# Exploring an antibody interface with adenovirus E4 ORF4

The target is the Early 4 ORF4 protein of human adenovirus C serotype 2.

Target sequence: MVLPALPAPPVCDSQNECVGWLGVAYSAVVDVIRAAAHEGVYIEPEARGRLDALREWIYYNYYTERAKRRDRRRRSVCHARTWFCFRKYDYVRRSIWHDTTTNTISVVSAHSVQ

Starting antibody Fv, with heavy (H:) and light (L:) chains each numbered sequentially: VH: EVQLVESGAEVKKPGSSVKVSCKASGGTSNAYFISWVRQAPGQGLEWMGRIFLYDGVTRYAQKFQGRVTITADESTSTAYMELSSLRSEDTAVYYCARQRFSEDGIKTDYWGQGTTVTVSS VL: QSALTQPASVSGSLGQSVTISCTGTSSDIGDYDFVSWYQQHPGKAPNLMIYDTNRASGVSNRFSGSKSGNTASLTISGLQAEDEADYYCSSLNSNDEEVFGGGTKLTVL

This is the structural model for those sequences.
Amino acid sequence: MVLPALPAPPVCDSQNECVGWLGVAYSAVVDVIRAAAHEGVYIEPEARGRLDALREWIYYNYYTERAKRRDRRRRSVCHARTWFCFRKYDYVRRSIWHDTTTNTISVVSAHSVQ
Amino acid sequence: EVQLVESGAEVKKPGSSVKVSCKASGGTSNAYFISWVRQAPGQGLEWMGRIFLYDGVTRYAQKFQGRVTITADESTSTAYMELSSLRSEDTAVYYCARQRFSEDGIKTDYWGQGTTVTVSS
Amino acid sequence: QSALTQPASVSGSLGQSVTISCTGTSSDIGDYDFVSWYQQHPGKAPNLMIYDTNRASGVSNRFSGSKSGNTASLTISGLQAEDEADYYCSSLNSNDEEVFGGGTKLTVL
Repeated sequence: MVLPALPAPPVCDSQNECVGWLGVAYSAVVDVIRAAAHEGVYIEPEARGRLDALREWIYYNYYTERAKRRDRRRRSVCHARTWFCFRKYDYVRRSIWHDTTTNTISVVSAHSVQ
Repeated sequence: EVQLVESGAEVKKPGSSVKVSCKASGGTSNAYFISWVRQAPGQGLEWMGRIFLYDGVTRYAQKFQGRVTITADESTSTAYMELSSLRSEDTAVYYCARQRFSEDGIKTDYWGQGTTVTVSS
Repeated sequence: QSALTQPASVSGSLGQSVTISCTGTSSDIGDYDFVSWYQQHPGKAPNLMIYDTNRASGVSNRFSGSKSGNTASLTISGLQAEDEADYYCSSLNSNDEEVFGGGTKLTVL
């Protein structure tokens, strides 16, 4: 089994560094989706919804924050949006897992987490 | 295949509000944006705002800030655009469009049929 | 804040090529900004033709997009009668707002 993992969100100290990590997070989500399709891994609908939404939302914020680099007045506000994106990313990262016995990506049930 | 179906034409009086719906069907998830774009008779395209259908987060064009409200019902994959304090210059065709962002570009590839809103006294 | 500038009209004969320009400031069209192109026939919704430099699904390879500096260009080769339409470019500005060009009416002679 060769599915890539979603890396943990970074600790970053500058807006440029944090925006760079949005690009990394986007690529990681894309890689999971692509690898699952290539290897025939079934992604359950709720897990697929979370991954698809995360991919879209992260790239949107990555793109708009890159564009805003030319608008110096908006660089300080970007930290709040970037932090929010990392929290969404971490939530999805912690909420899905690959069950190798069923070859399925699913959402971790709250009842199964002790 | 994704389809966007908008609500029917409206005739409104100045000072009132209009709410146009945009129902998306045929997709596998709500992981995309809906943008609203209007076109006055004989005029070009004018962007009004967008909503992320999955979680309802919005962005509005500055021109419409305070008059436009874009909402979504994730359970029915439906977006709504409400424009208040209508004036005759708000007479236009109002389009919704599915919009996605990726490393390949900004892909606004499915459009509703348009909703004609006429504001007259 | 910034408008995208397109010529009001362009024309070309059947079988020829035309290029429609779309010029903005660096805050509207810079090195990392994507530009999209739309075709609109009378009474119809806009139709996506190009996003960045990629053709949308089902769009003929007669349509191509390019960008240099603050200018994006749509080139239509082998003009056909059905190419007669209005063409719009768009991008996001530095305020996260979508901006459209004023539109270009293509006449096929």

Every structure and binding outcome here comes from computation rather than experiment.

## Mutant 1

The starting design is the first template. V to I at position H:57 enlarges a side chain resting on target W57. In silico, this should sharply lower affinity. No reliable pose emerges, so perhaps there is little room for another methyl group.

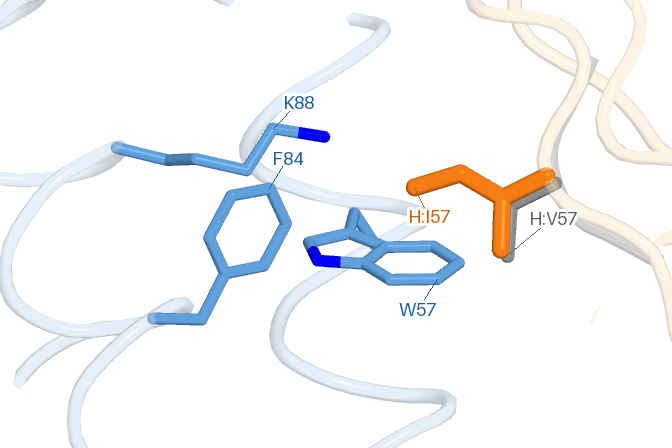
V to I at H:57, with the old side chain gray, the new one orange and target W57, F84 and K88 blue. These views use one predicted model apiece and draw its polar contacts as dashes; the text follows the consensus of the predictions, so the two can differ.

## Mutant 2

N to E at position L:95 replaces a hydrogen-bond partner of target R74. According to the prediction, the binder holds on no better or worse, so the template stays. The glutamate finds no steady partner, but new contacts elsewhere with target R69 and R70 may compensate.

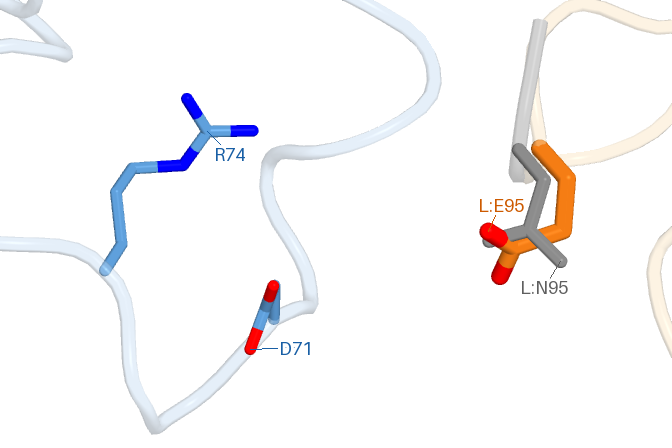
N to E at L:95, with target D71 and R74.

## Mutant 3

F to M at position H:33 accompanies F to R at position H:52. Both rings lie against target E56 and W57; H:F33 also meets Y60, and H:F52 meets A53. Versus the template, this is probably a far weaker binder. Its placement is uncertain. Lost aromatic packing is a plausible cause, though neither replacement is isolated.

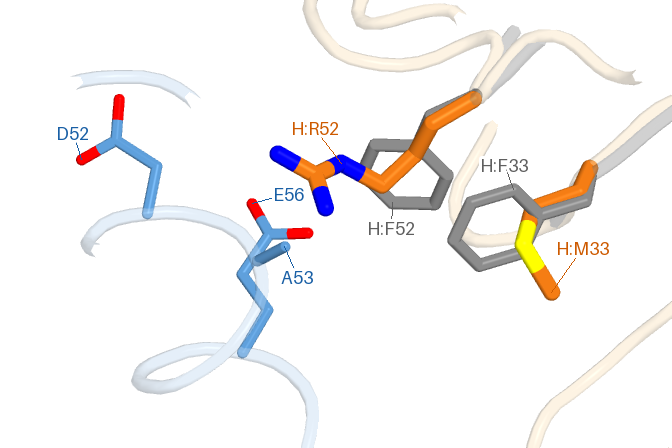
F to M at H:33 and F to R at H:52, with target D52, A53 and E56, the old binder overlaid on the new pose.

## Mutant 4

L to W at position L:92 changes a contact with target Y63. The model reports severely impaired binding. It settles on no dependable pose, suggesting that the indole is too bulky here.

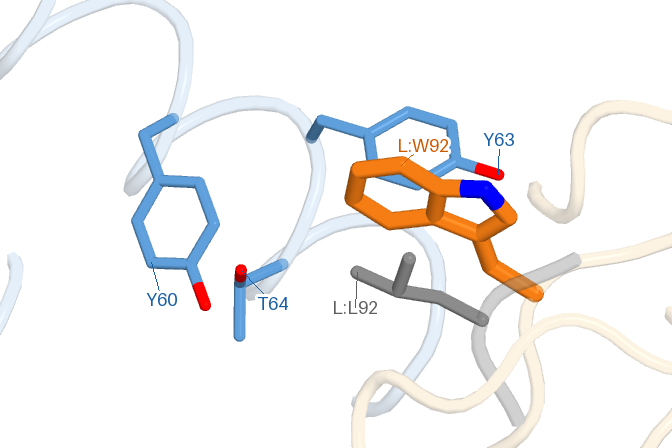
L to W at L:92, with target Y60, Y63 and T64.

## Mutant 5

Y to S at position H:54 removes a ring lying on target A53. With serine in place, predicted binding is much weaker. No clear pose results. A broad ring probably covers this patch of helix as serine cannot.

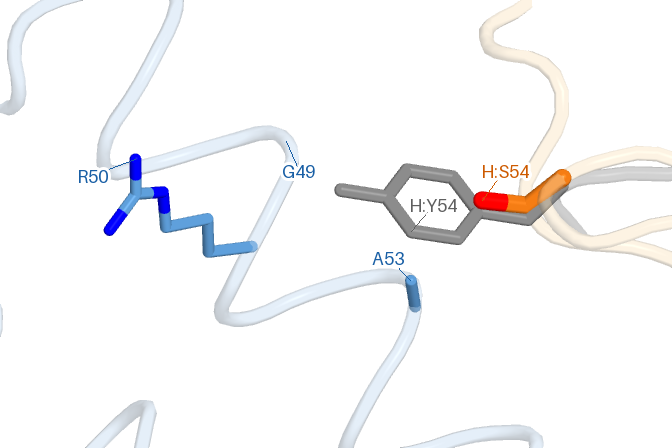
Y to S at H:54, with target G49, R50 and A53.

## Mutant 6

Y to Q at position L:32 replaces a ring set against target R66 and A67. Think of it as a predicted upgrade, and the new template. The glutamine only grazes target Y63 and A67, so its contacts do not explain the gain.

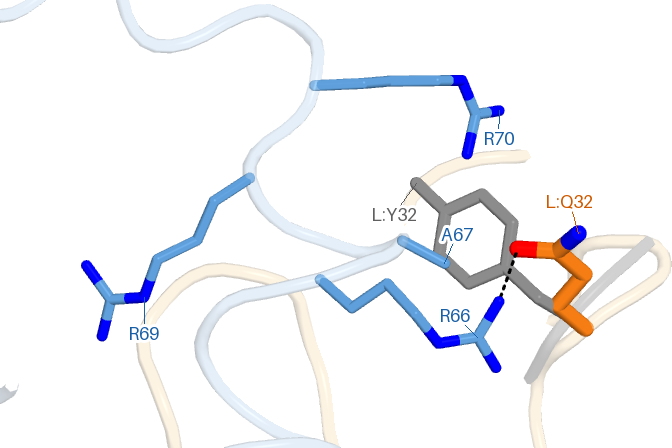
Y to Q at L:32, with target R66, A67, R69 and R70.

## Mutant 7

D to Q at position L:96 neutralizes a residue that forms a salt bridge with target R81, hydrogen-bonds to Y60 and touches T64. In silico, affinity should fall steeply. The pose becomes unreliable, possibly because this basic patch needs a negative partner.

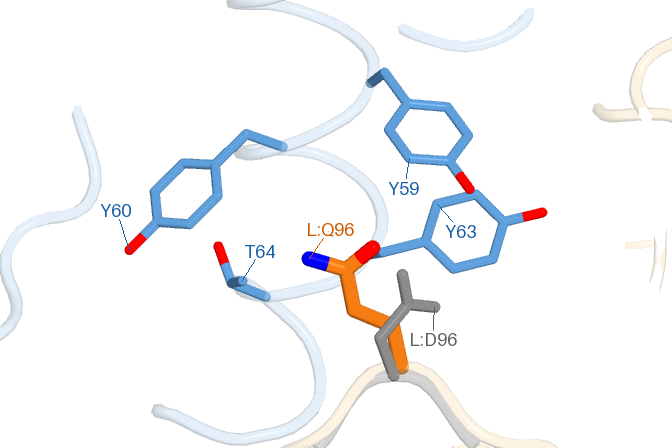
D to Q at L:96, with target Y60, Y63 and T64, the old binder overlaid on the new pose.

## Mutant 8

F to Y at position H:101 joins S to D at position L:94. H:F101 rests on target Y60 and makes a backbone hydrogen bond to E56, while L:S94 skims target K68. The pair is predicted to make the binder much worse at holding on. Without a trustworthy pose, the added hydroxyl and the added charge both remain suspects.

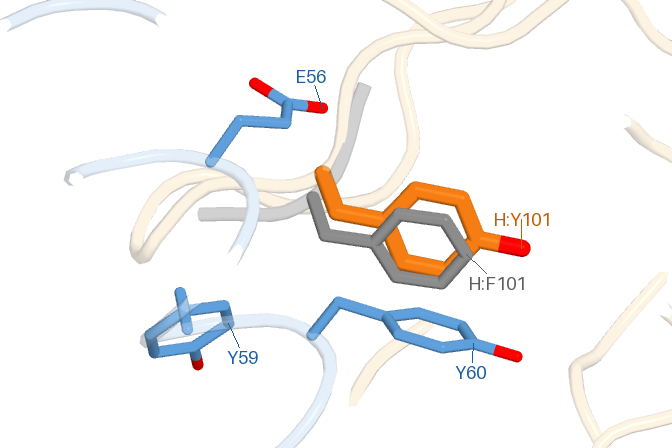
F to Y at H:101, with target E56, Y59 and Y60.

## Mutant 9

S to V at position H:102 alters a residue just brushing target Y26 and Y59. Versus the template, this is probably a much weaker binder. The model cannot place it reliably; a branched, nonpolar side chain may disturb CDR-H3.

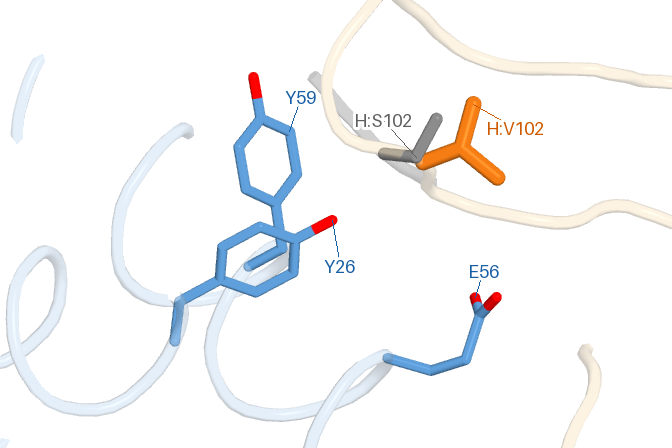
S to V at H:102, with target Y26, E56 and Y59.

## Mutant 10

S to E at position H:29 changes a residue in faint contact with target D52. The computed result is greatly impaired binding. No firm pose appears, and repulsion between the two carboxylates is one possible reason.

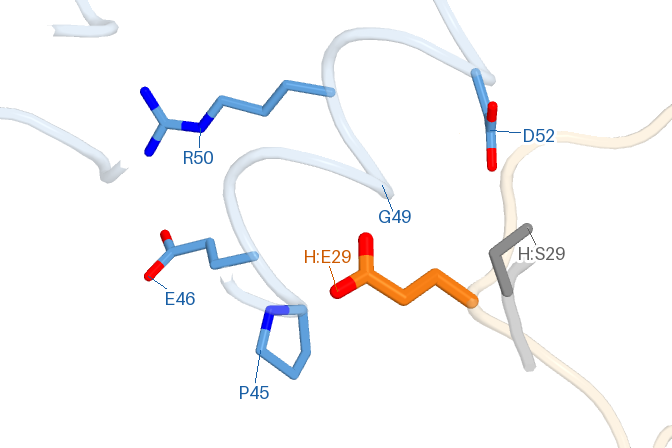
S to E at H:29, with target E46, R50 and D52.

## Mutant 11

I to L at position H:34 comes with D to Y at position H:55. H:I34 has no steady target contact, and H:D55 forms a salt bridge with target K88. With both in place, predicted binding is stronger, and this becomes the template.

H:L34 still has no steady contact, but H:Y55 lies against target W57 and K88. Elsewhere, H:R50 gains a hydrogen bond to target Y60, and L:Q32 a backbone one to target R66. Aromatic packing may outweigh the lost salt bridge, although the leucine could also contribute.

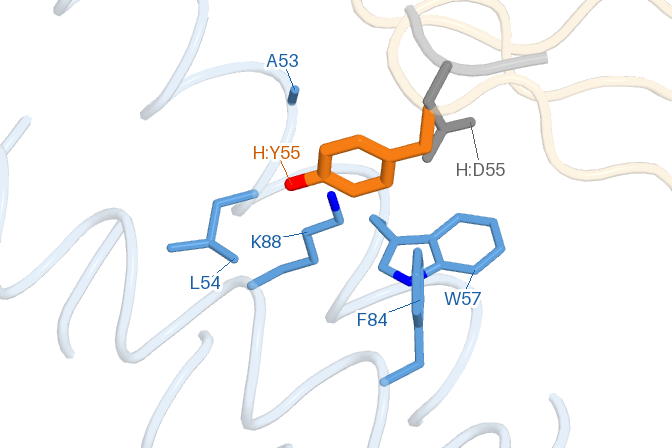
D to Y at H:55, with target W57, F84 and K88.

## Mutant 12

F to Q at position L:34 removes a ring touching target Y59 and Y63. Think of it as neutral in the model; the template stays. The backbone hydrogen bond to target Y63 survives, and new H:E103 contacts with target Y26 and R34 may offset the lost packing.

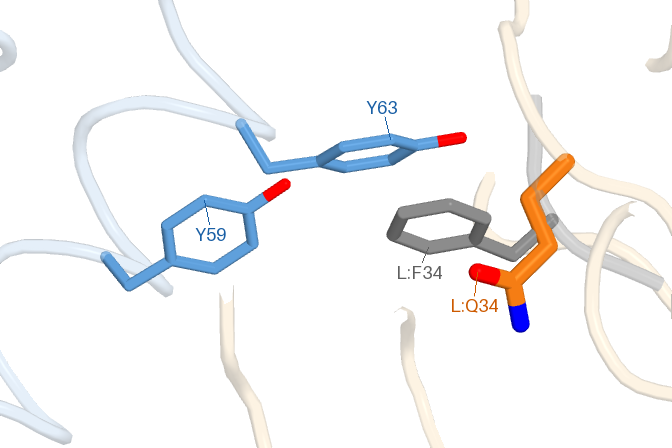
F to Q at L:34, with target Y59 and Y63.

## Mutant 13

Y to Q at position H:55 is paired with D to F at position L:96. The tyrosine contacts target W57 and K88; the aspartate touches target T64 and pairs with R81. In silico, affinity should drop sharply. No credible pose remains, perhaps because ring packing and a salt bridge disappear together.

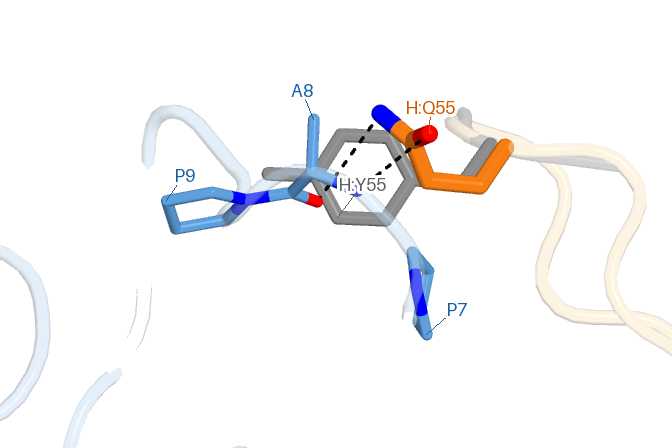
Y to Q at H:55, with target P7, A8 and P9, the old binder overlaid on the new pose.

## Mutant 14

Y to Q at position H:55 now comes alone, removing the ring from target W57 and K88. According to the prediction, the binder's hold is far worse. Glutamine scarcely reaches either residue, and H:R50 loses target Y60. A flexible amide apparently cannot stand in for the ring.

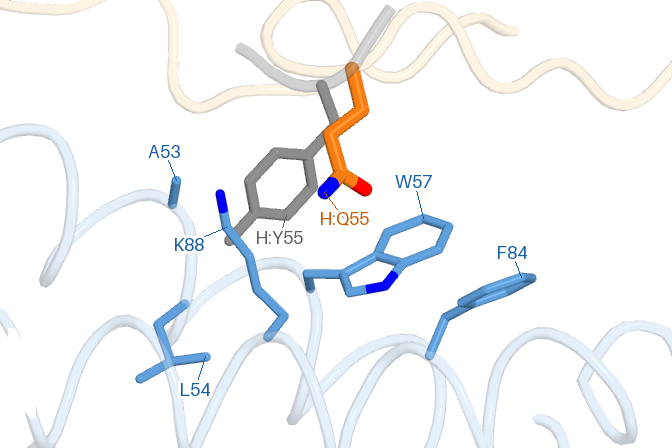
Y to Q at H:55, with target W57, F84 and K88.

## Mutant 15

Y to F at position H:55 removes only the hydroxyl from the ring on target W57 and K88. Versus the template, this is probably the weaker binder. Both contacts persist, but the hydrogen bonds from H:R50 to target Y60 and L:Q32 to target R66 vanish. The ring seems to do much of the work, with the hydroxyl perhaps helping to seat the binder.

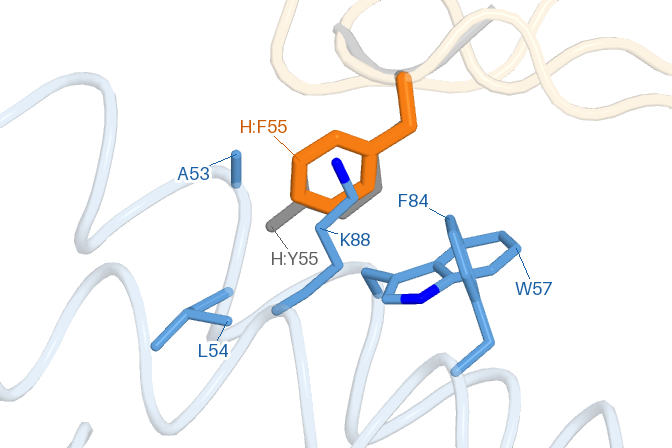
Y to F at H:55, with target W57, F84 and K88.

## Mutant 16

I to F at position H:106 enlarges a residue leaning on target Y63. The model reports essentially unaltered binding, so isoleucine stays. The ring finds no lasting contact, but new backbone hydrogen bonds elsewhere to target Y59 and R70 may balance that.

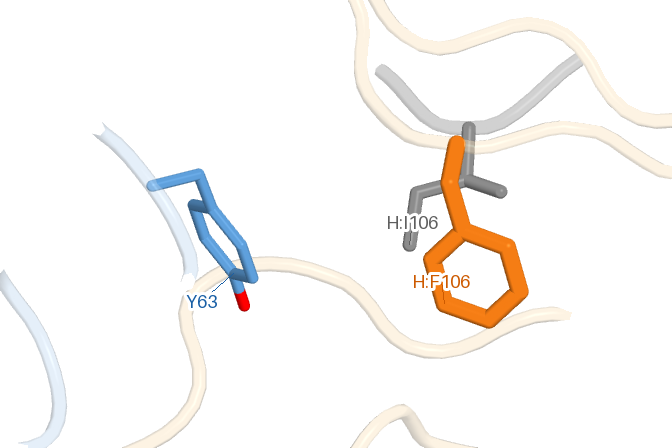
I to F at H:106, with target Y63.

## Mutant 17

R to I at position H:59 replaces a charged residue that grazes target Y60. With isoleucine in place, expected binding is about the same, and the template stays. H:I59 settles against target Y60 while H:R50 lets go of it, apparently an even trade.

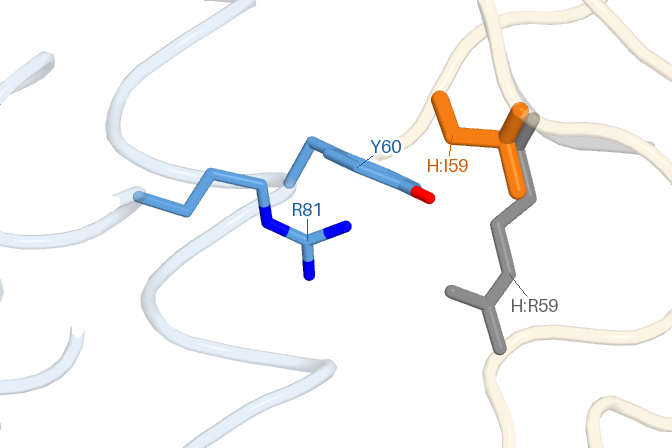
R to I at H:59, with target Y60 and R81.

## Mutant 18

S to Y at position L:94 enlarges a residue skimming target K68. Think of it as a predicted neutral replacement, not carried forward. The tyrosine meets target A67 and R70 and hydrogen-bonds to the latter, while H:I106 loses target Y63. Extra contacts need not mean better modelled binding.

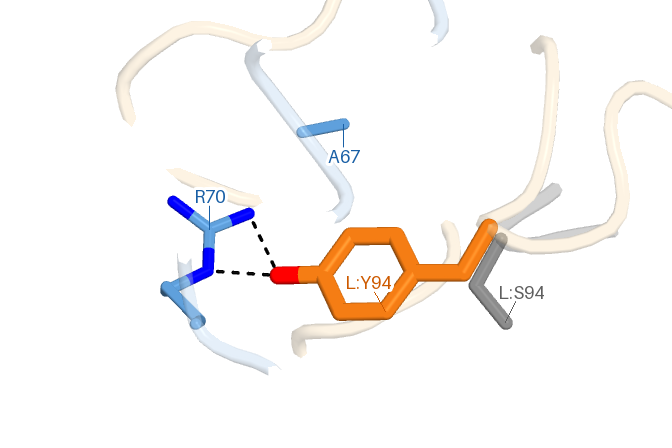
S to Y at L:94, with target A67 and R70.

## Mutant 19

D to K at position L:33 reverses the charge of a residue brushing target Y63. In silico, this should raise affinity slightly, and it is kept. The lysine also only brushes that tyrosine, but L:D96 gains a salt bridge with target K68, so the benefit may be indirect.

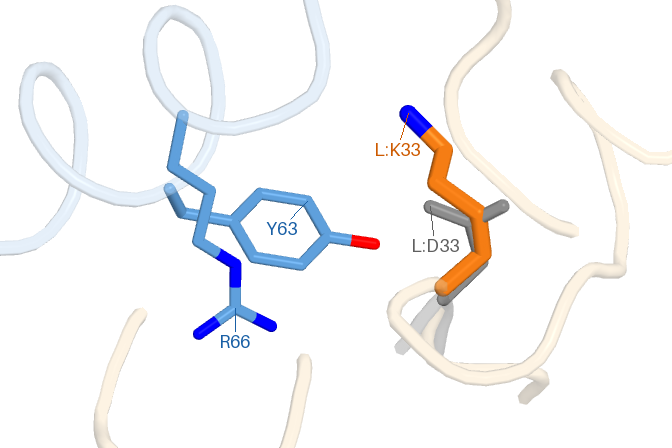
D to K at L:33, with target Y63 and R66.

## What the predictions favor

Mutant 19 is the best design, predicted to bind far better than the start, with a confidently modelled interface. It carries I to L at H:34, D to Y at H:55, Y to Q at L:32 and D to K at L:33.

Final sequence: VH: EVQLVESGAEVKKPGSSVKVSCKASGGTSNAYFLSWVRQAPGQGLEWMGRIFLYYGVTRYAQKFQGRVTITADESTSTAYMELSSLRSEDTAVYYCARQRFSEDGIKTDYWGQGTTVTVSS VL: QSALTQPASVSGSLGQSVTISCTGTSSDIGDQKFVSWYQQHPGKAPNLMIYDTNRASGVSNRFSGSKSGNTASLTISGLQAEDEADYYCSSLNSNDEEVFGGGTKLTVL

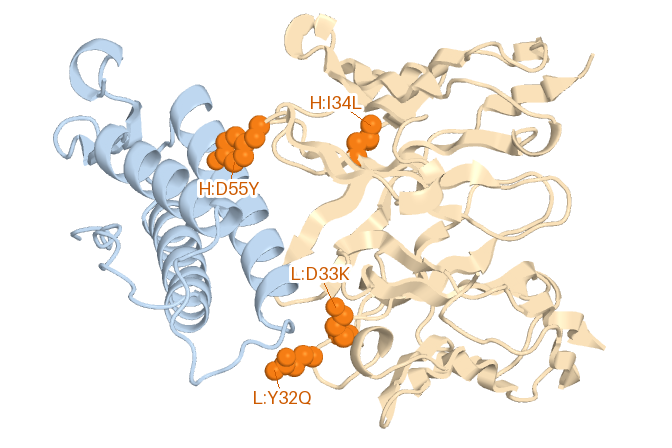
The final complex, with the target pale blue, the binder pale orange and side chains that differ from the start as orange spheres.

The predictions favor aromatic cover over the target's helical face around A53, W57 and Y60. H:F33, H:F52, H:Y54 and H:F101 supply it, though only H:54 is tested alone. At H:55, beside target W57 and K88, tyrosine is preferred to phenylalanine and strongly preferred to glutamine.

They also favor aspartate at L:96, facing target K68 and R81. H:R100 pairs with target E56 and H:E103 hydrogen-bonds to target Y26, but neither is varied. At the edge, glutamine suits L:32 and lysine is slightly preferred at L:33. Positions H:59, H:106, L:34, L:94 and L:95 tolerate the single replacements tried, without predicted gain.

The model disfavors extra bulk at H:V57 and L:L92, valine at H:102, glutamate at H:29 near target D52, and losing either the rings at H:54 and H:55 or the negative charge at L:96.